User: The target is a glutathione S-transferase N-terminal domain-containing protein from Bdellovibrionota.

Target sequence: MKKLELYFFPQCPYCQIVESALRVTGLENSVTYYDIHDEPHRKEELIKMTGRGTVPCLVIDGKPMHESRDIADWLHKYAKEIAHGGDQVSGN

Starting antibody Fv, numbered sequentially along each chain: VH: EVQLVQSGAEVKKPGESLRISCKGSGYNFTDHSLSWVRQMPGKGLEWMGRISRKYDIVNYSPSFQGHVTLSADKSISTAYLQWSSLKASDTAIYYCARDGDSDGGELASWGQGTLVTVSS VL: DIQMTQSPSSLSASVGDRVTITCRASQSVNIFLNWYQQKPGKAPKLLIYAASTLQSGVPSRFSGRLSGTDFTLTISSLQPEDFATYYCQQDFLFPWTFGQGTKVEIK

In silico complex, binder last:
Amino acid sequence: MKKLELYFFPQCPYCQIVESALRVTGLENSVTYYDIHDEPHRKEELIKMTGRGTVPCLVIDGKPMHESRDIADWLHKYAKEIAHGGDQVSGN
Amino acid sequence: EVQLVQSGAEVKKPGESLRISCKGSGYNFTDHSLSWVRQMPGKGLEWMGRISRKYDIVNYSPSFQGHVTLSADKSISTAYLQWSSLKASDTAIYYCARDGDSDGGELASWGQGTLVTVSS
Amino acid sequence: DIQMTQSPSSLSASVGDRVTITCRASQSVNIFLNWYQQKPGKAPKLLIYAASTLQSGVPSRFSGRLSGTDFTLTISSLQPEDFATYYCQQDFLFPWTFGQGTKVEIK
């Protein structure tokens, strides 16, 4: 299982694309959420890691991925990969 | 200039297989995802599914899941829509459409459409 | 699935008229609502994305607005070339869905 960390804030429209993908793929509880508005030091971490403070950003085993649609597509792929182990996960 | 050129019209019988194509040019094919959209005679637009630009992941509309297959050959910048067994109700125009430059999924460039006629 | 309901289903108007087409989402789609124009025998053409952003090359007489789950496309001064069917489409949650279309006829 990969370590997944999401840098976001709740009212961010593009973050909601990622949050919706997490819900549909059943991965909501497999991600650690860092709200950069509630915890300003998380934005500082994001800037140090990536050179930009933009969200959403999904960190996958320590490697950052920007762009909400790329993140959503990756989540759908990952959900299929872990479901390949014999259990069918709901999704499209 | 971005162009999506689709394969020509098809006349088929129920039960036959078919693969239609959409060739992209004027952009880096792997920088954009591609959707297929059906339009039945006299009807509106239906999103069928999307193939992801970087991960070969396909997201299907439930209405088409299991009936069609979306795929791509990145080496020739071509996407495919395929049926293993056509039905008469598959008679429609099929469009391929590429996303734009935003981080959304807006369908910014469209192919000319491929008419598929399935009749006994 | 998110249902997109357009109104009216058709309308007739004169050149120069202000035309408004409404699209309602059955649940929140945030700003992720697009508008397309389709003329008979042609592929659809993107007009507006992200609710209100005008696509490059589209005349400024087209505009989009949102209020909650209600979205509008406005043509400020209808031109003869605007005879077409217009579709809204949400790209927030799979499956992406289109409205049923609004046919605009020029008197």

Advisor: Every structure and binding change described here is a computational prediction, not an observation.

User: What does VL W96D do?

Advisor: It gives a predicted gain and becomes the current lead. The CDR-L3 tryptophan rests against target R69, whereas the aspartate has no lasting contact. Elsewhere, VH I57 reaches target W74 and VH N59 hydrogen-bonds to the D73 backbone, while VH S52 and D103 lose contacts. The benefit may come from this resettling.

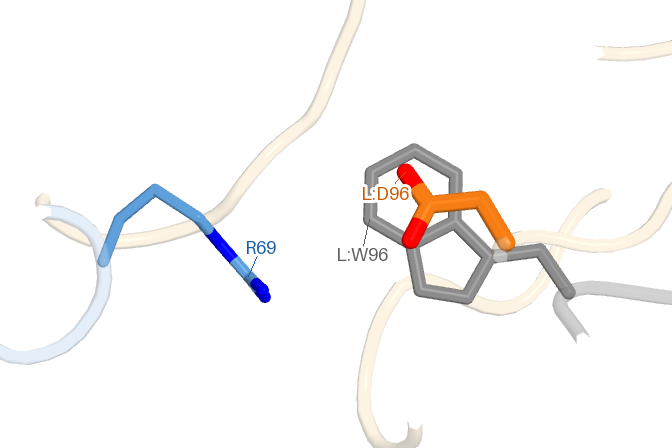
VL W96D beside target R69, with the old side chain gray, the new one orange and target residues blue. The close-ups each come from a single predicted structure, whose polar contacts are dashed; the text follows the consensus of the predictions, so the two can differ.

User: And VH V58I?

Advisor: The ranking is essentially unchanged, so valine stays. Neither side chain at this CDR-H2 position engages the target.

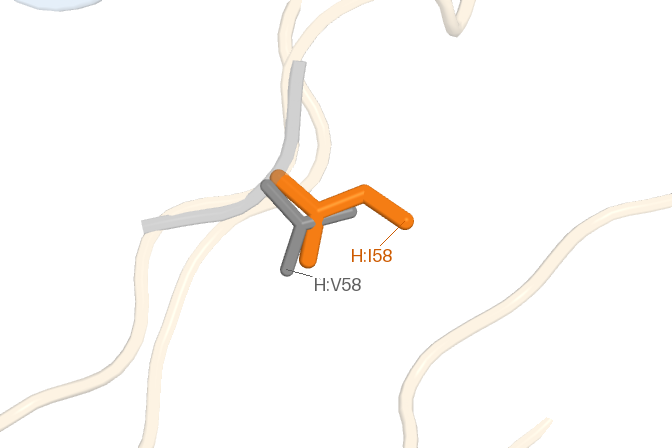
VH V58I, with no target residue close enough to show.

User: What about its neighbour, VH N59E?

Advisor: This design ranks lower and is dropped. Asparagine hydrogen-bonds to the backbone of target D73. Glutamate instead lies against D73 and H76, bonds to the K77 backbone and forms a salt bridge with K80. Placing a negative charge beside D73 may cost more than those contacts repay.

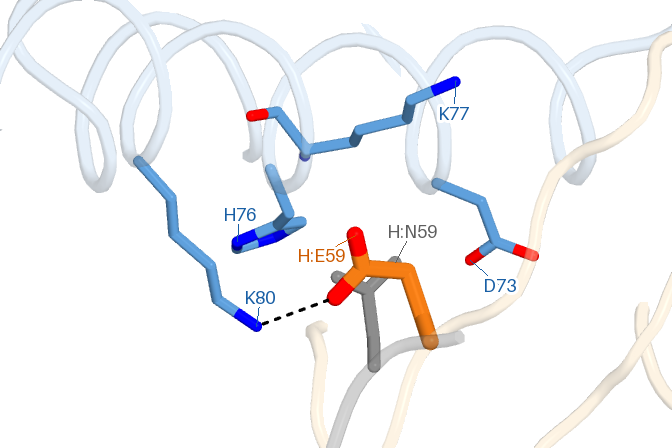
VH N59E with target D73, H76, K77 and K80.

User: How does VL I31Q fare?

Advisor: The modelled interface deteriorates, so isoleucine is kept. In CDR-L1 it sits against target P13, which glutamine only grazes, and VL N30 loses its contact with P13 too. A polar side chain probably suits the nonpolar proline ring less well.

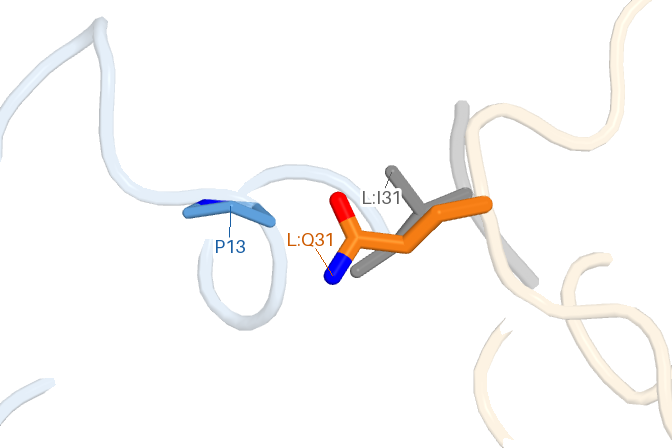
VL I31Q next to target P13.

User: And VL F32N, in the same loop?

Advisor: It is predicted to bind far more weakly and is discarded. Phenylalanine covers target P13, Y14 and I17, while asparagine reaches only I17, and VL N30 again leaves P13. A new salt bridge from VL D96 to target R69 does not compensate, suggesting that this hydrophobic patch needs a broad nonpolar partner.

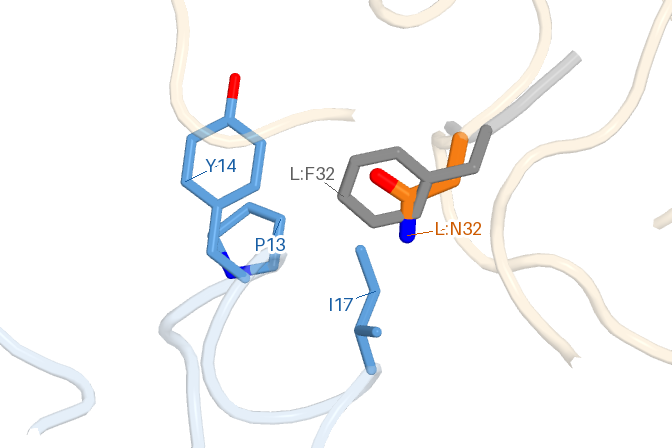
VL F32N with target P13, Y14 and I17.

User: What happens with VH I57Y/N59T plus VL F94I?

Advisor: The combination is a predicted loss, and the current lead stands. In CDR-H2, tyrosine keeps the isoleucine's contacts with target W74 and K77 and adds a hydrogen bond to W74, but gives up D73. Threonine bonds to the D73 side chain instead of its backbone. In CDR-L3, isoleucine meets target H76 as phenylalanine does. No single mutation can be blamed.

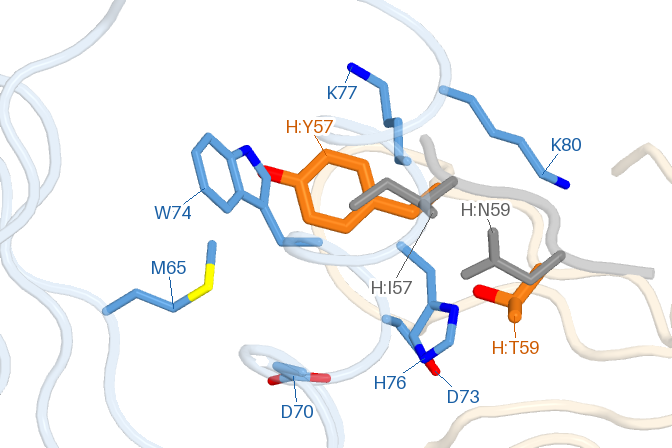
VH I57Y/N59T near target M65, D70, D73, W74, H76, K77 and K80.

User: How about VL N30W?

Advisor: It ranks about level and is not adopted. This CDR-L1 asparagine touches target P13 and hydrogen-bonds to Q16, while tryptophan lies against both. The extra surface seems to be an even trade for the bond.

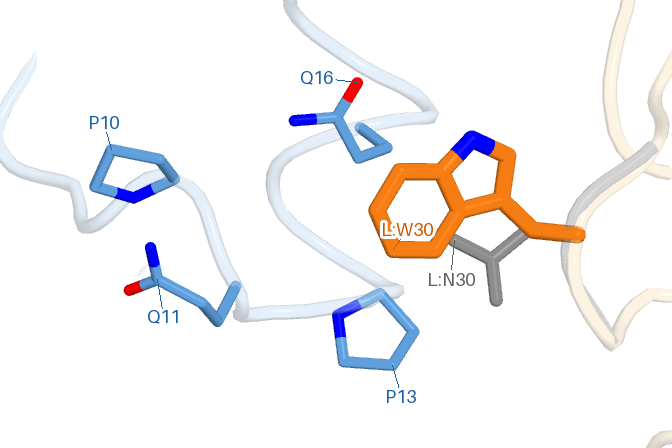
VL N30W near target P10, Q11, P13 and Q16.

User: What does VH S102M do?

Advisor: The design is more likely to bind, by the model, and becomes the current lead. The CDR-H3 serine only brushes target Y14, and methionine has no persistent contact. VH D103 also loses a backbone hydrogen bond to target S68, and VL I31 comes off P13. The contacts do not explain the gain.

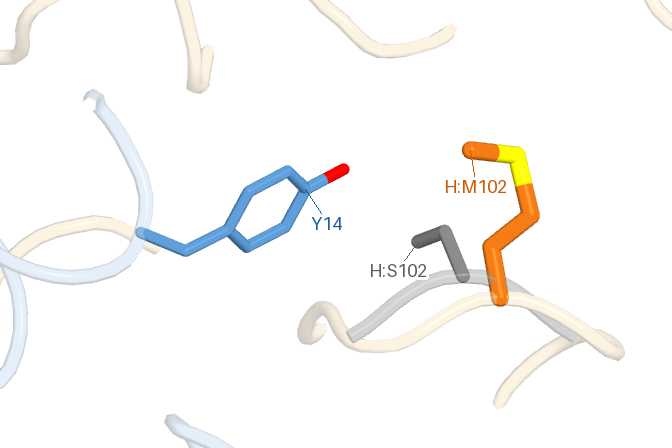
VH S102M beside target Y14.

User: And VH V58A with VL F94Q/D96Y?

Advisor: The modelled interface improves, and all three mutations are carried forward. In CDR-L3, glutamine preserves the phenylalanine's contact with target H76 and adds a hydrogen bond to D73, while tyrosine skims R69, which the aspartate does not steadily reach. VH position 58 remains out of contact, and VH R53 loses its salt bridge with target D70. The new hydrogen bond could help, but the mutations' effects cannot be separated.

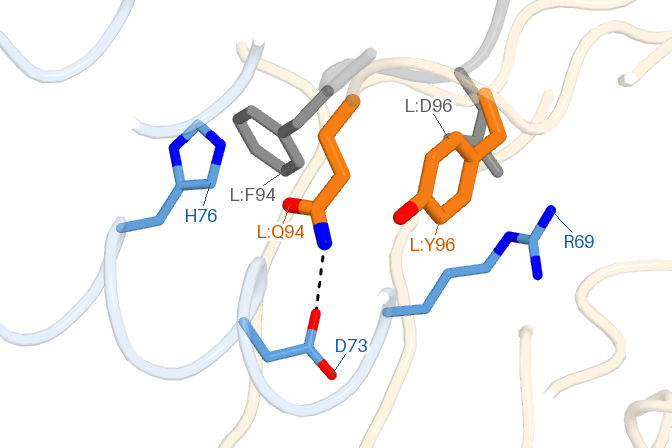
VL F94Q/D96Y with target R69, D73 and H76.

User: What about VL F92S?

Advisor: It is less likely to bind, by the model, so phenylalanine stays. The CDR-L3 ring lies along target Q16, I17 and S20, whereas serine scarcely reaches I17. VH R53 regains its salt bridge with target D70, apparently too little to offset the uncovered helix surface.

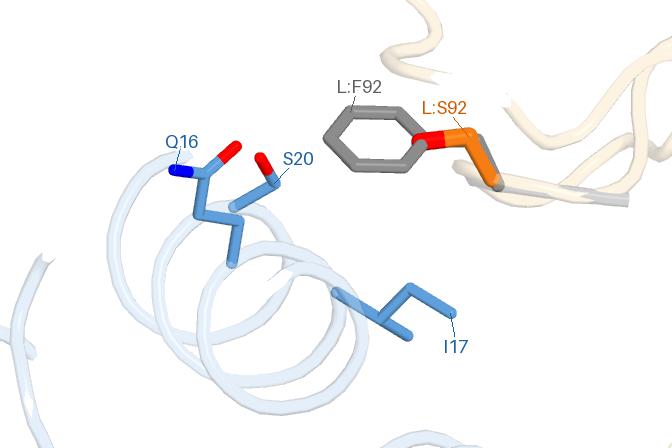
VL F92S with target Q16, I17 and S20.

User: How does VH Y55F compare?

Advisor: There is no clear predicted change, and the current lead holds. The CDR-H2 tyrosine rests on target M65 and D70, and phenylalanine holds neither. VH D103 also slips off target Y14, but the salt bridge between VH R53 and target D70 returns, perhaps balancing the losses.

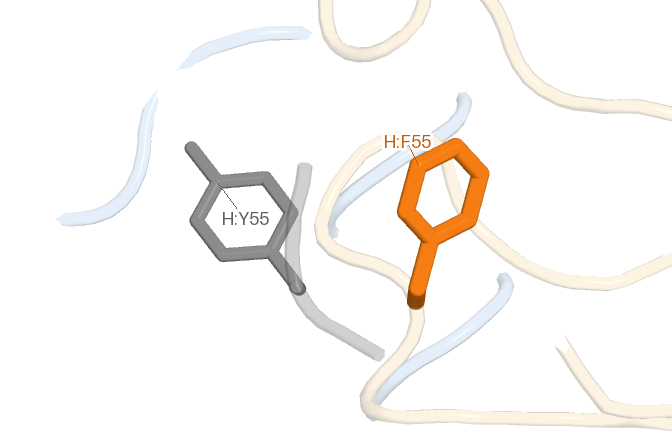
VH Y55F, with the old binder overlaid on the new pose and no target residue near enough to draw.

User: And VL Q94S?

Advisor: It ranks about the same, so glutamine remains. Serine loses the hydrogen bond to target D73 and only just reaches H76. Meanwhile VH R50 bonds to the target R69 backbone, VL Y96 settles against R69, and VH N59 swaps its bond to the D73 backbone for simple packing. The glutamine's bond therefore looks replaceable.

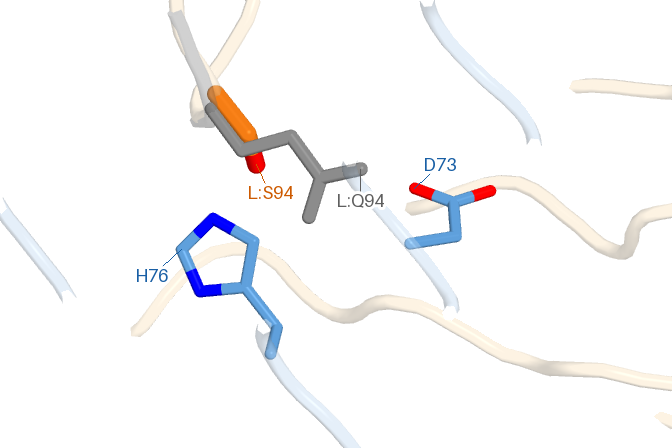
VL Q94S with target D73 and H76.

User: What does VH G104E do?

Advisor: Predicted binding holds steady, and glycine is retained. Both residues make only glancing contact with target R69 from CDR-H3. Despite the opposite charges, no salt bridge forms.

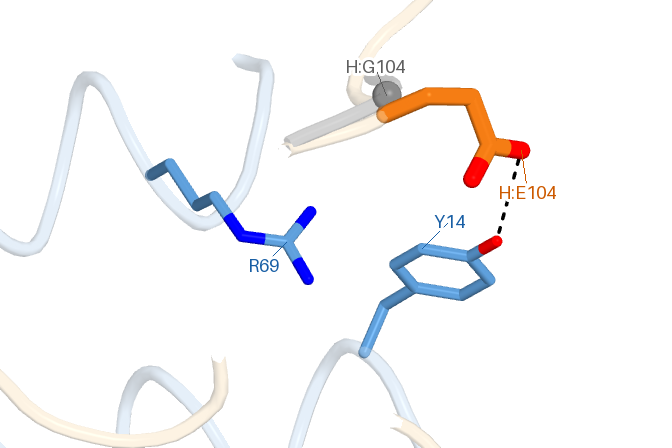
VH G104E near target Y14 and R69.

User: How about VH Y55H?

Advisor: The modelled interface is no better or worse, so tyrosine stays. Like phenylalanine, histidine lets go of target M65 and D70 while VH R53 pairs with D70. The two VH positions may offer alternative ways to hold this region.

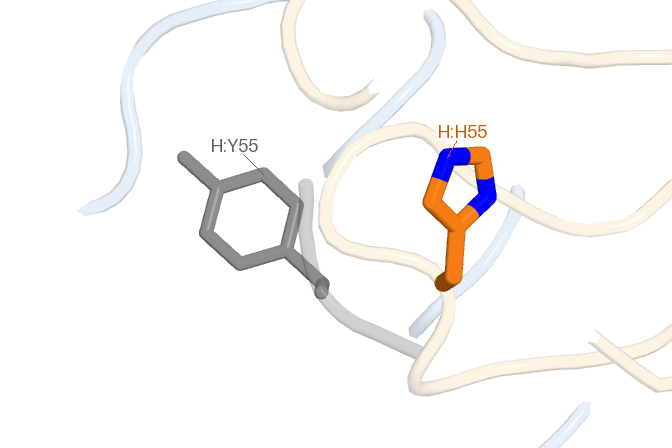
VH Y55H, with the old binder superimposed on the new pose and no target residue in drawing range.

User: And VH R50N/D103Y with VL D91R?

Advisor: This is a large predicted loss and is set aside. In CDR-H2, asparagine reduces the arginine's salt bridge with target D73 to a hydrogen bond. In CDR-H3, the aspartate lies against target Y14 and E67, hydrogen-bonds to S68 and pairs with R69, and tyrosine keeps none of this. In CDR-L3, arginine retains the backbone hydrogen bond to target R69 but replaces a salt bridge with like-charge proximity. Broken charge pairing is the likely cause, though each mutation's share is unknown.

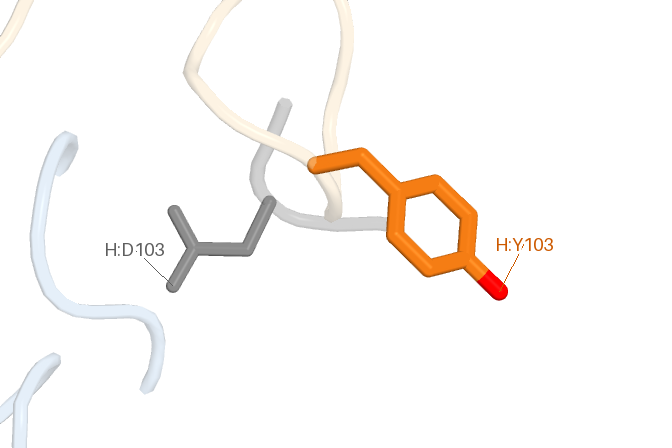
VH D103Y, with the old binder overlaid on the new pose and no target residue close enough to appear.

User: Which design is best overall, and what does this target want?

Advisor: The best carries VH V58A/S102M and VL F94Q/W96Y. It is predicted to bind much more tightly than the start, with a confidently modelled interface.

Its sequence is: VH: EVQLVQSGAEVKKPGESLRISCKGSGYNFTDHSLSWVRQMPGKGLEWMGRISRKYDIANYSPSFQGHVTLSADKSISTAYLQWSSLKASDTAIYYCARDGDMDGGELASWGQGTLVTVSS VL: DIQMTQSPSSLSASVGDRVTITCRASQSVNIFLNWYQQKPGKAPKLLIYAASTLQSGVPSRFSGRLSGTDFTLTISSLQPEDFATYYCQQDFLQPYTFGQGTKVEIK

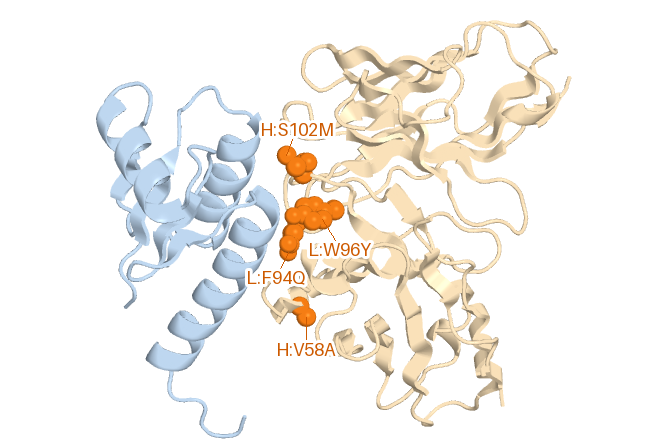
The final complex, with the target pale blue, the binder pale orange and side chains that differ from the start as orange spheres.

The predictions favor large hydrophobic side chains at VL 32 and 92, where phenylalanines cover target P13, Y14, Q16, I17 and S20. They also favor complementary charges, with aspartates at VH 103 and VL 91 facing target R69 and arginine at VH 50 facing D73, although these are only tested together.

Around the target helix bearing D73, the preferred design keeps isoleucine at VH 57 and neutral asparagine at VH 59. Methionine at VH 102 is favored for reasons the contacts leave open, while VH 55, 58 and 104 and VL 30 and 94 tolerate the single mutations tried.

The predictions argue against small polar residues at VL 32 or 92, glutamine at VL 31, glutamate at VH 59, and dismantling the charge pairs around target R69 and D73 together.